# A nanobody on the helical face of a cellobiose-specific IIa component

The surface this nanobody covers is built from helices. It offers a hydrophobic patch, a charged stretch beside it and a neighbouring pair of histidines. It belongs to the cellobiose-specific IIa component of a Pectobacteriaceae phosphotransferase system. Every structure and outcome here is a computed prediction, and none has been checked by experiment.

Target sequence: MDVETRMIELIVKSGETRSCAMEALRAARRGEWDHVDELLKMAAVALNRAQLIQTGFIGYQSKEKTNLELIVVHAQDHLMNAMLCRELAEEIIELRKDVSGVNMHMR

Starting nanobody: QVQLQESGGGLVQAGGSLRLSCAASGNISNSDTVGWYRQAPGKEREFVAGIYLSLTSYADSVKGRFTISRDNAKNTVYLQMNSLKPEDTAVYYCAATLRSDYDTYWGQGTQVTVSS

Structure prediction before any mutation:
């Protein structure tokens, strides 16, 4: 699989991660806790696939000022955004569970 | 926020051609990443082709047969599929990852069936 394909896939999987995390936040606002769990699992799967793509691309260096360099930077930007969004979404969802009483058995 | 609608699928004989369209409800520009994916029954969804700026990329199984292109004036991305084979039979999905919100949006899919 060439670098262009890997970077496009990285961008798309990162976007899927973020989309699922954001929808999980919306589902949590509606109290749809089974749907939240499904969406968070989907986000985790998409992120894992994105991270495997990134791991397989471990030190790409290019002296060329091309669209290839732009897509590598663009893909890393998307991945970093998706990772942060997922981490924050998980923390916000746990807070909402605590407030709504879903986690009462732990307290 | 964008809605994507695929069209142009159908039944075609092996060796034939189809042109798929992915029309977006909002602006899609060169800085957005658009891809075509496909899913055959019982299989995982797989990458077919993608476009970002002027860069295009293709799965090995479709290189030389399929061409992705975009028309920004129409907010539409195309997949020209030539020399179709029965193994190309699948539901084809368009996906767009927008620079503006970092989200990936999917269309509902269009069926492509290639008979021998």
């Amino acid at each position: 699989m060439d670098v262009e394909t890997r970077m496009i896939e990285l961008i798309v999987k990162s976007g899927e991660t973020r989309s699922c995390a954001m929808e999980a936040l919306r589902a949590a606002r509606r109290g749809e806790w089974d749907h939240v769990d499904e969406l968070l699992k989907m986000a985790a799967v998409a992120l894992n696939r994105a991270q495997l793509i990134q791991t397989g691309f471990i030190g790409y260096q290019s002296k060329e000022k091309t669209n290839l360099e732009l897509i590598v930077v663009h893909a890393q930007d998307h991945l970093m955004n998706a990772m942060l969004c997922r981490e924050l979404a998980e923390e916000i969802i746990e807070l909402r569970k605590d407030v709504s009483g879903v986690n009462m058995h732990m307290r | 926020q964008v809605q994507l609608q695929e069209s142009g699928g159908g039944l075609v004989q092996a060796g034939g051609s189809l042109r798929l369209s992915c029309a977006a409800s909002g602006n899609i520009s060169n800085s957005d990443t658009v891809g075509w994916y496909r899913q055959a029954p019982g299989k995982e969804r797989e990458f077919v082709a993608g476009i970002y700026l002027s860069l295009t990329s293709y799965a090995d199984s479709v290189k030389g047969r399929f061409t992705i292109s975009r028309d920004n004036a129409k907010n539409t991305v195309y997949l020209q599929m030539n020399s179709l084979k029965p193994e190309d039979t699948a539901v084809y999905y368009c996906a767009a990852t927008l620079r503006s919100d970092y989200d990936t949006y999917w269309g509902q899919g269009t069926q492509v069936t290639v008979s021998s």

Numbering runs sequentially along each chain and follows no antibody scheme. Each design mutates the parent sequence, meaning the best design so far, and is compared with it.

## The helix carrying H74 and H78

Binder Y52, in CDR2, rests against target I71 and H74. Is predicted binding better after Y52E, or not?

Result: Not better; it is about the same, and the parent sequence stays. Glutamate keeps the I71 contact and hydrogen-bonds to H74, which may make up for the missing ring.

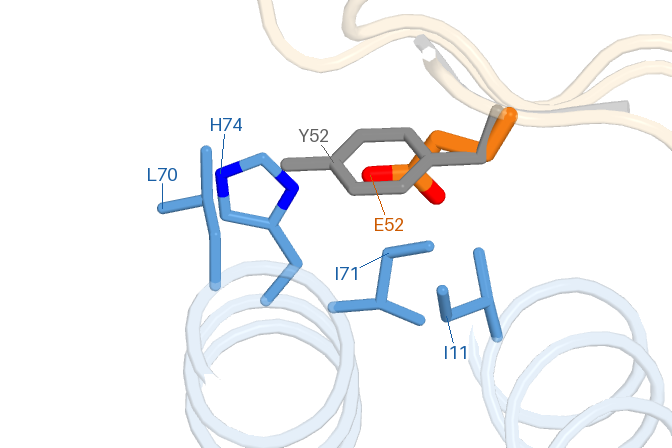
Y52E beside target I71 and H74, with the old side chain gray, the new one orange and target residues blue. Each close-up shows one of several predicted models, with close polar atoms joined by dashes; the discussion ignores those that don't recur across predictions.

In CDR3, binder Y102 lies against target R18, D77, H78 and N81, hydrogen-bonding to D77. Is Y102K harmful or helpful to the modelled complex?

Result: Helpful, and Y102K joins the parent sequence. Lysine gives up R18 but still reaches the other three, now forming a salt bridge with D77. A flexible, positive side chain probably suits this acidic spot.

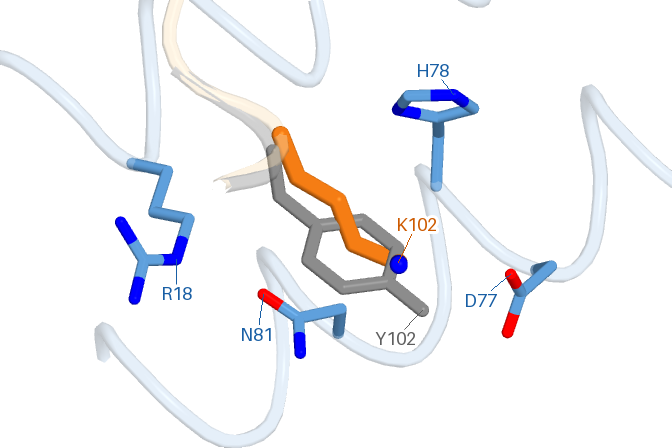
Y102K with target R18, D77, H78 and N81.

## The patch around I8 and I11

Binder T33, in CDR1, sits on target I8 and I11, while binder T56, in CDR2, only grazes target E4. Does combining T33F and T56N damage predicted binding?

Result: It does, severely, and the pair is dropped. No reliable binding arrangement emerges. Phenylalanine may be too large for the space, though T56N could also contribute.

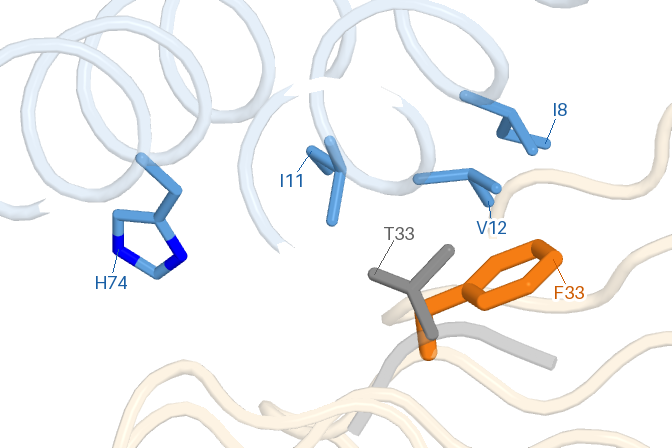
T33F near target I8, I11, V12 and H74.

Does T33S alone, at that same contact with target I8 and I11, leave the target bound more firmly in the model?

Result: No, less firmly, so T33 stays. Serine retains I11 but loses I8. It lacks only threonine's methyl group, which suggests that this small piece of hydrophobic packing matters.

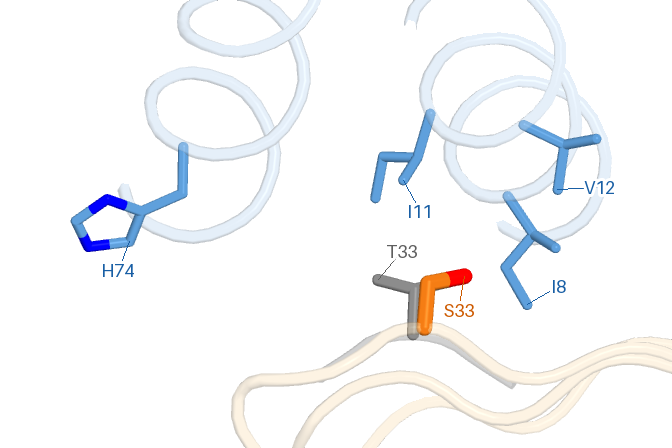
T33S near target I8, I11, V12 and H74.

In the parent sequence, binder Y52 contacts target H74, and T97 in CDR3 contacts target I11. Which is predicted to bind more tightly, the parent sequence or a design with Y52N and T97Y?

Result: The parent sequence, by a wide margin, and it is kept. The variant cannot be placed on the target with confidence. Since position 52 has already tolerated a polar residue, crowding by Y97 is a plausible cause, but neither mutation is tested alone.

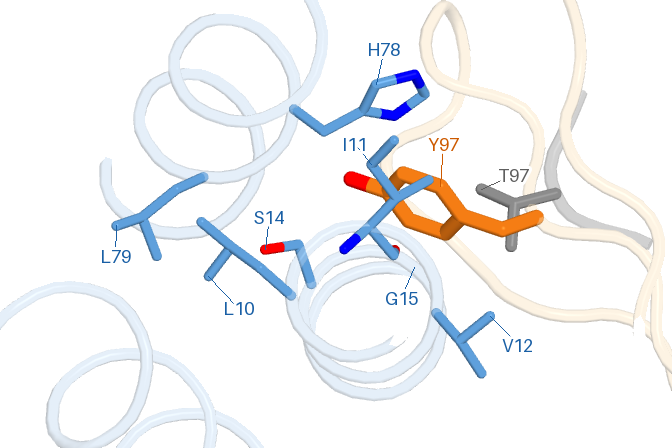
T97Y laid onto the earlier design's pose, near target I11, V12, G15 and H78.

## The charged stretch from R18 to R26

Binder D103, in CDR3, forms a salt bridge with target R18 and touches S19. Is D103R an upgrade for predicted binding?

Result: No, it is a downgrade, and the parent sequence stands. Arginine stretches along target R18, S19 and M22, hydrogen-bonds to S19 and pairs with E23. However, it sacrifices the R18 salt bridge and brings positive charge near target R26, costs that may outweigh the gains in this setting.

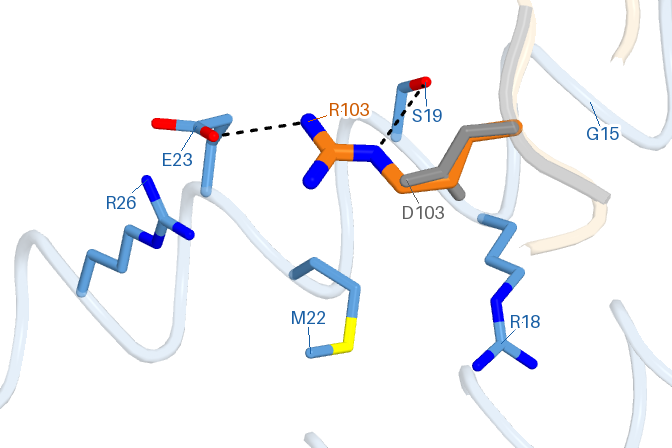
D103R with target R18, S19, M22, E23 and R26.

The next design combines D103R with Y52I, replacing both the aspartate paired with target R18 and the tyrosine against target H74. Is predicted binding better, or not?

Result: Better, yes, and both mutations enter the parent sequence. I52 packs against target I71, as does binder L53. R103 makes the same favorable contacts as before, this time without the close approach to R26. Only Y52I separates this design from the previous one, so it makes the difference alongside R103, perhaps by seating CDR2 better on hydrophobic surface. Its effect without R103 is unknown.

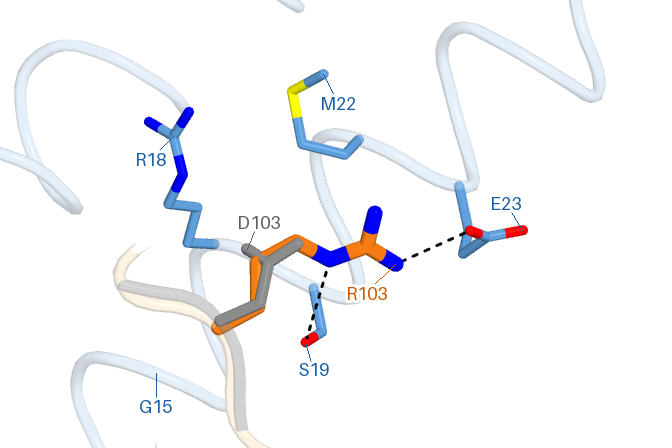
D103R with target R18, S19, M22 and E23.

## Across the three binding loops

Binder R99, in CDR3, leans on target H74. Is R99S harmful or helpful to the predicted complex?

Result: Neither; it is roughly neutral and is not adopted. Serine only brushes H74 and H78, while the backbone of binder S31 picks up a hydrogen bond to H74. The long arginine appears dispensable.

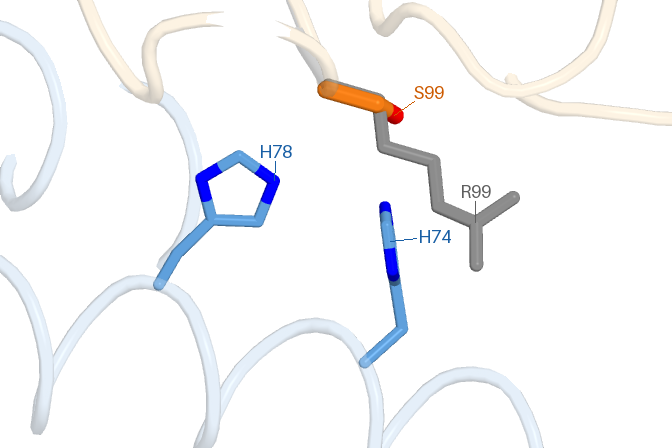
R99S beside target H74 and H78.

Binder N30, in CDR1, has no consistent contact with the target. Does N30S damage predicted binding?

Result: It doesn't; modelled binding is stable, and the parent sequence is unchanged. Serine makes no lasting contact either, so this swap between polar residues probably lies outside the working interface.

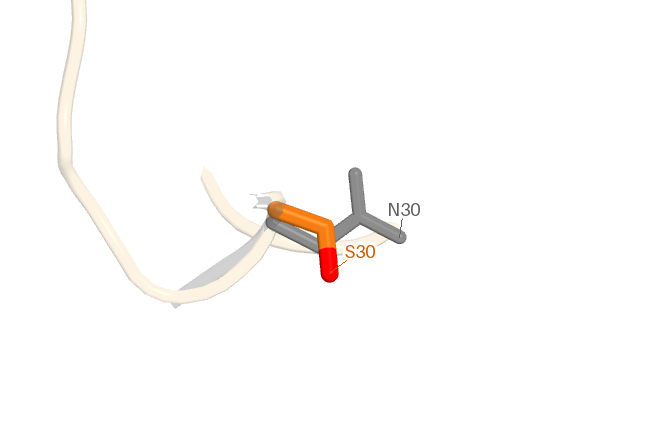
N30S, with no target residue close enough to be drawn.

Binder T104, in CDR3, nestles against target G15 and E16 and hydrogen-bonds to the backbone of V12 and E16. Its own backbone bonds to target G15 and S19. Does T104Y leave the target bound more firmly in the model?

Result: No, far less firmly, and T104 stays. The model finds no convincing way to seat the variant. Glycine at target position 15 lets the binder approach the helix closely, and tyrosine probably can neither fit there nor reproduce threonine's short-range hydrogen bonds.

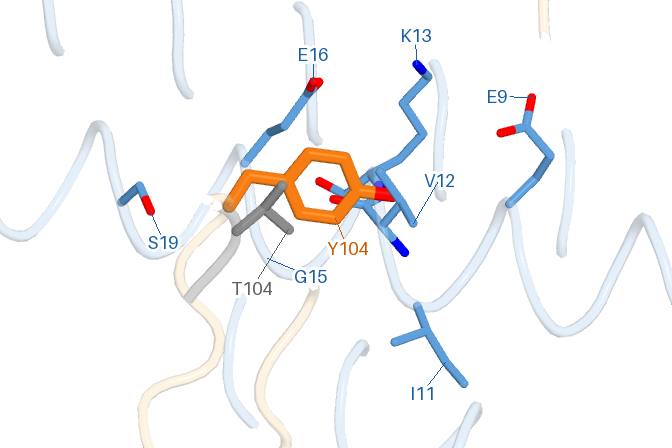
T104Y laid onto the earlier design's pose, near target V12, G15, E16 and S19.

Binder S57, in CDR2, touches target E4 and hydrogen-bonds to T5, while binder R103 lies along target R18, S19 and M22 and pairs with E23. Which is predicted to bind more tightly, a design with S57E and R103Y or the parent sequence?

Result: The parent sequence, by far, so both mutations are discarded. The nanobody adopts a different pose, in which E57 forms salt bridges with target R6 and R49 and touches target L52, while Y103 finds no stable partner. Repulsion from target E4 or loss of the E23 pairing could each have unsettled the original arrangement.

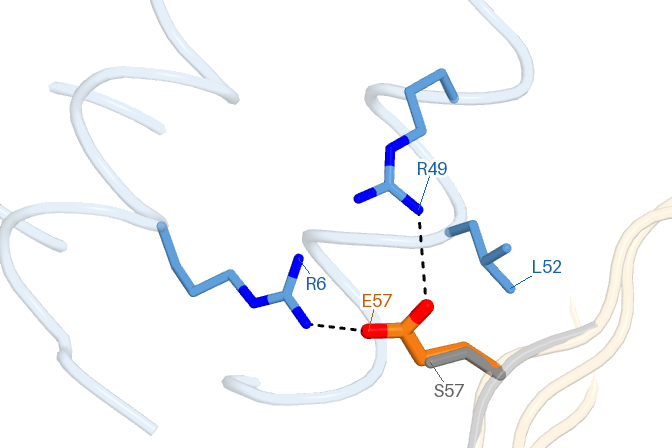
S57E with target R6, R49 and L52, the old binder laid onto the new pose.

Back at binder R99, which contacts target H74, is R99F an upgrade for predicted binding?

Result: No, it is a sideways move, and R99 remains. Phenylalanine also rests on H74. With arginine, serine and phenylalanine faring alike, this position seems to contribute little.

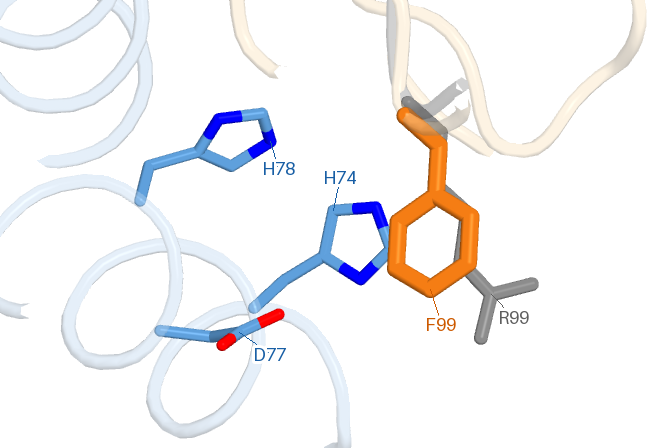
R99F near target H74, D77 and H78.

Binder L55, in CDR2, touches target E4, I8 and I71. Is predicted binding better after L55I, or not?

Result: Not better; it is essentially unchanged, and L55 is kept. Isoleucine holds on to E4 and I71 and trades I8 for M7 and L68. One set of hydrophobic contacts apparently substitutes for another.

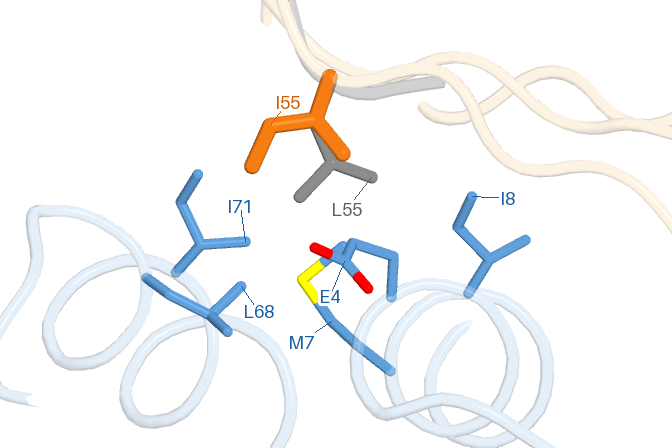
L55I among target E4, M7, I8, L68 and I71.

## CDR1 and CDR3 on either side of the patch

Binder S31, in CDR1, makes only glancing contact with target H74. Is S31I harmful or helpful to the modelled complex?

Result: Helpful, and S31I is carried forward. Isoleucine itself has no steady target contact, so its own packing on the target does not explain the gain. Instead, binder D32 now hydrogen-bonds to target H74 and H78, and binder I52 reaches target M7, although a few contacts around target T5, I8 and E9 disappear. The mutation may act indirectly by repositioning CDR1.

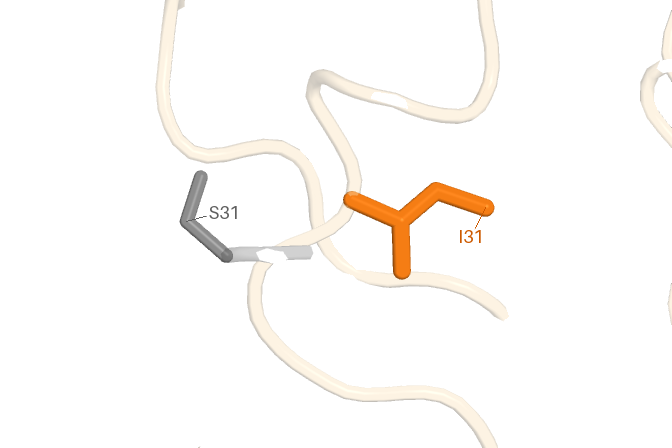
S31I, the old binder laid onto the new pose, with no target residue close enough to be drawn.

Binder D101 hydrogen-bonds to target R18 through its backbone. Binder R103 contacts target R18, S19 and M22 and pairs with E23, though it again sits near R26. Does combining D101S and R103D damage predicted binding?

Result: It does; predicted binding suffers, and the pair is set aside. S101 preserves the backbone bond, and D103 regains the R18 salt bridge but loses M22 and E23. Arginine may suit the current parent sequence better, or the charge of D101 may matter; this design cannot tell the two apart.

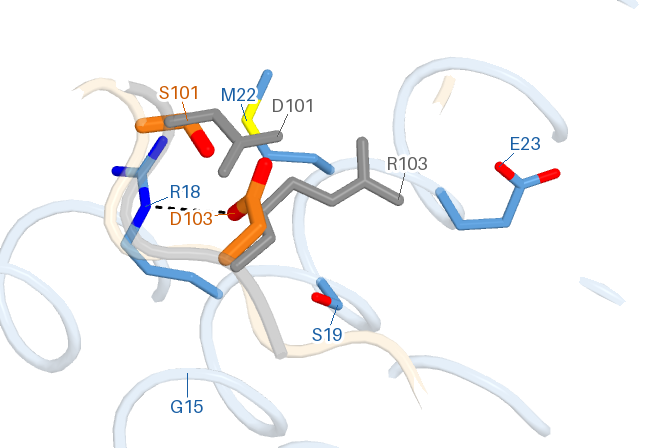
R103D and D101S near target R18, S19, M22 and E23.

Binder D32 hydrogen-bonds to target H74 and H78, and binder T33 rests on target I8 and I11. Do D32L and T33I together leave the target bound more firmly in the model?

Result: No, much less firmly, and neither is kept. L32 touches I11 and both histidines, and I33 adds V12 to its contacts. Yet the histidine hydrogen bonds vanish, and binder I52 loses target M7 and I11. The added bulk may displace neighbouring residues while removing useful polar bonds, though the two mutations cannot be judged separately.

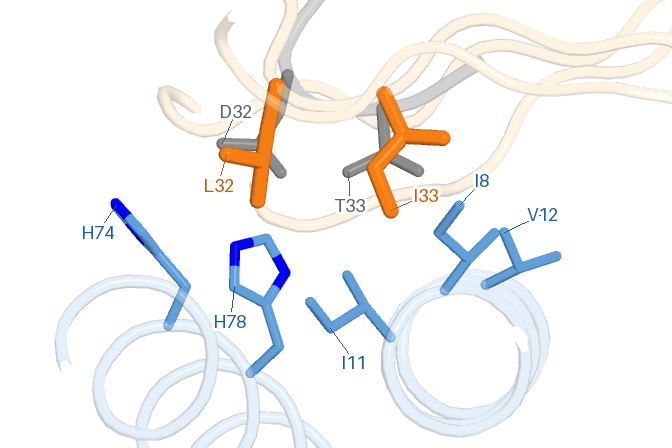
D32L and T33I with target I8, I11, V12, H74 and H78.

## What this target wants

The best design carries S31I, Y52I, Y102K and D103R. It is predicted to bind far better than the starting nanobody, with a confidently modelled interface.

Final sequence: QVQLQESGGGLVQAGGSLRLSCAASGNISNIDTVGWYRQAPGKEREFVAGIILSLTSYADSVKGRFTISRDNAKNTVYLQMNSLKPEDTAVYYCAATLRSDKRTYWGQGTQVTVSS

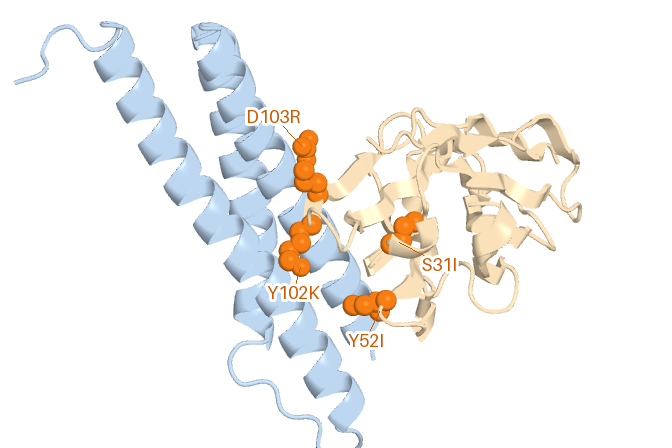
The whole final complex, with the target pale blue, the binder pale orange and side chains that differ from the start as orange spheres.

The predictions favor compact side chains on the target's hydrophobic patch: binder I52 against M7, I8, I11 and I71, with threonines at 33 and 97. Binder F47, L53 and L55 complete this packing. They also favor keeping T104 tight against the helix at target G15, and S57 hydrogen-bonded to target T5.

Around that core, the predictions favor polar partners. Binder D32 bonds to target H74 and H78, apparently helped by I31. Lysine is preferred to tyrosine at binder 102, beside target H78 and N81, although its D77 salt bridge is absent from the final model. Binder R103 reaches target E23, but appears in improved designs only alongside I52. Binder positions 30 and 99 accept the substitutions tried, and 55 accepts isoleucine.

The changes to avoid are shrinking T33 to serine and putting a large ring at 104. Bulkier residues at 32, 33 or 97, and glutamate at 57, also call for caution, though their poor predictions all come from paired mutations.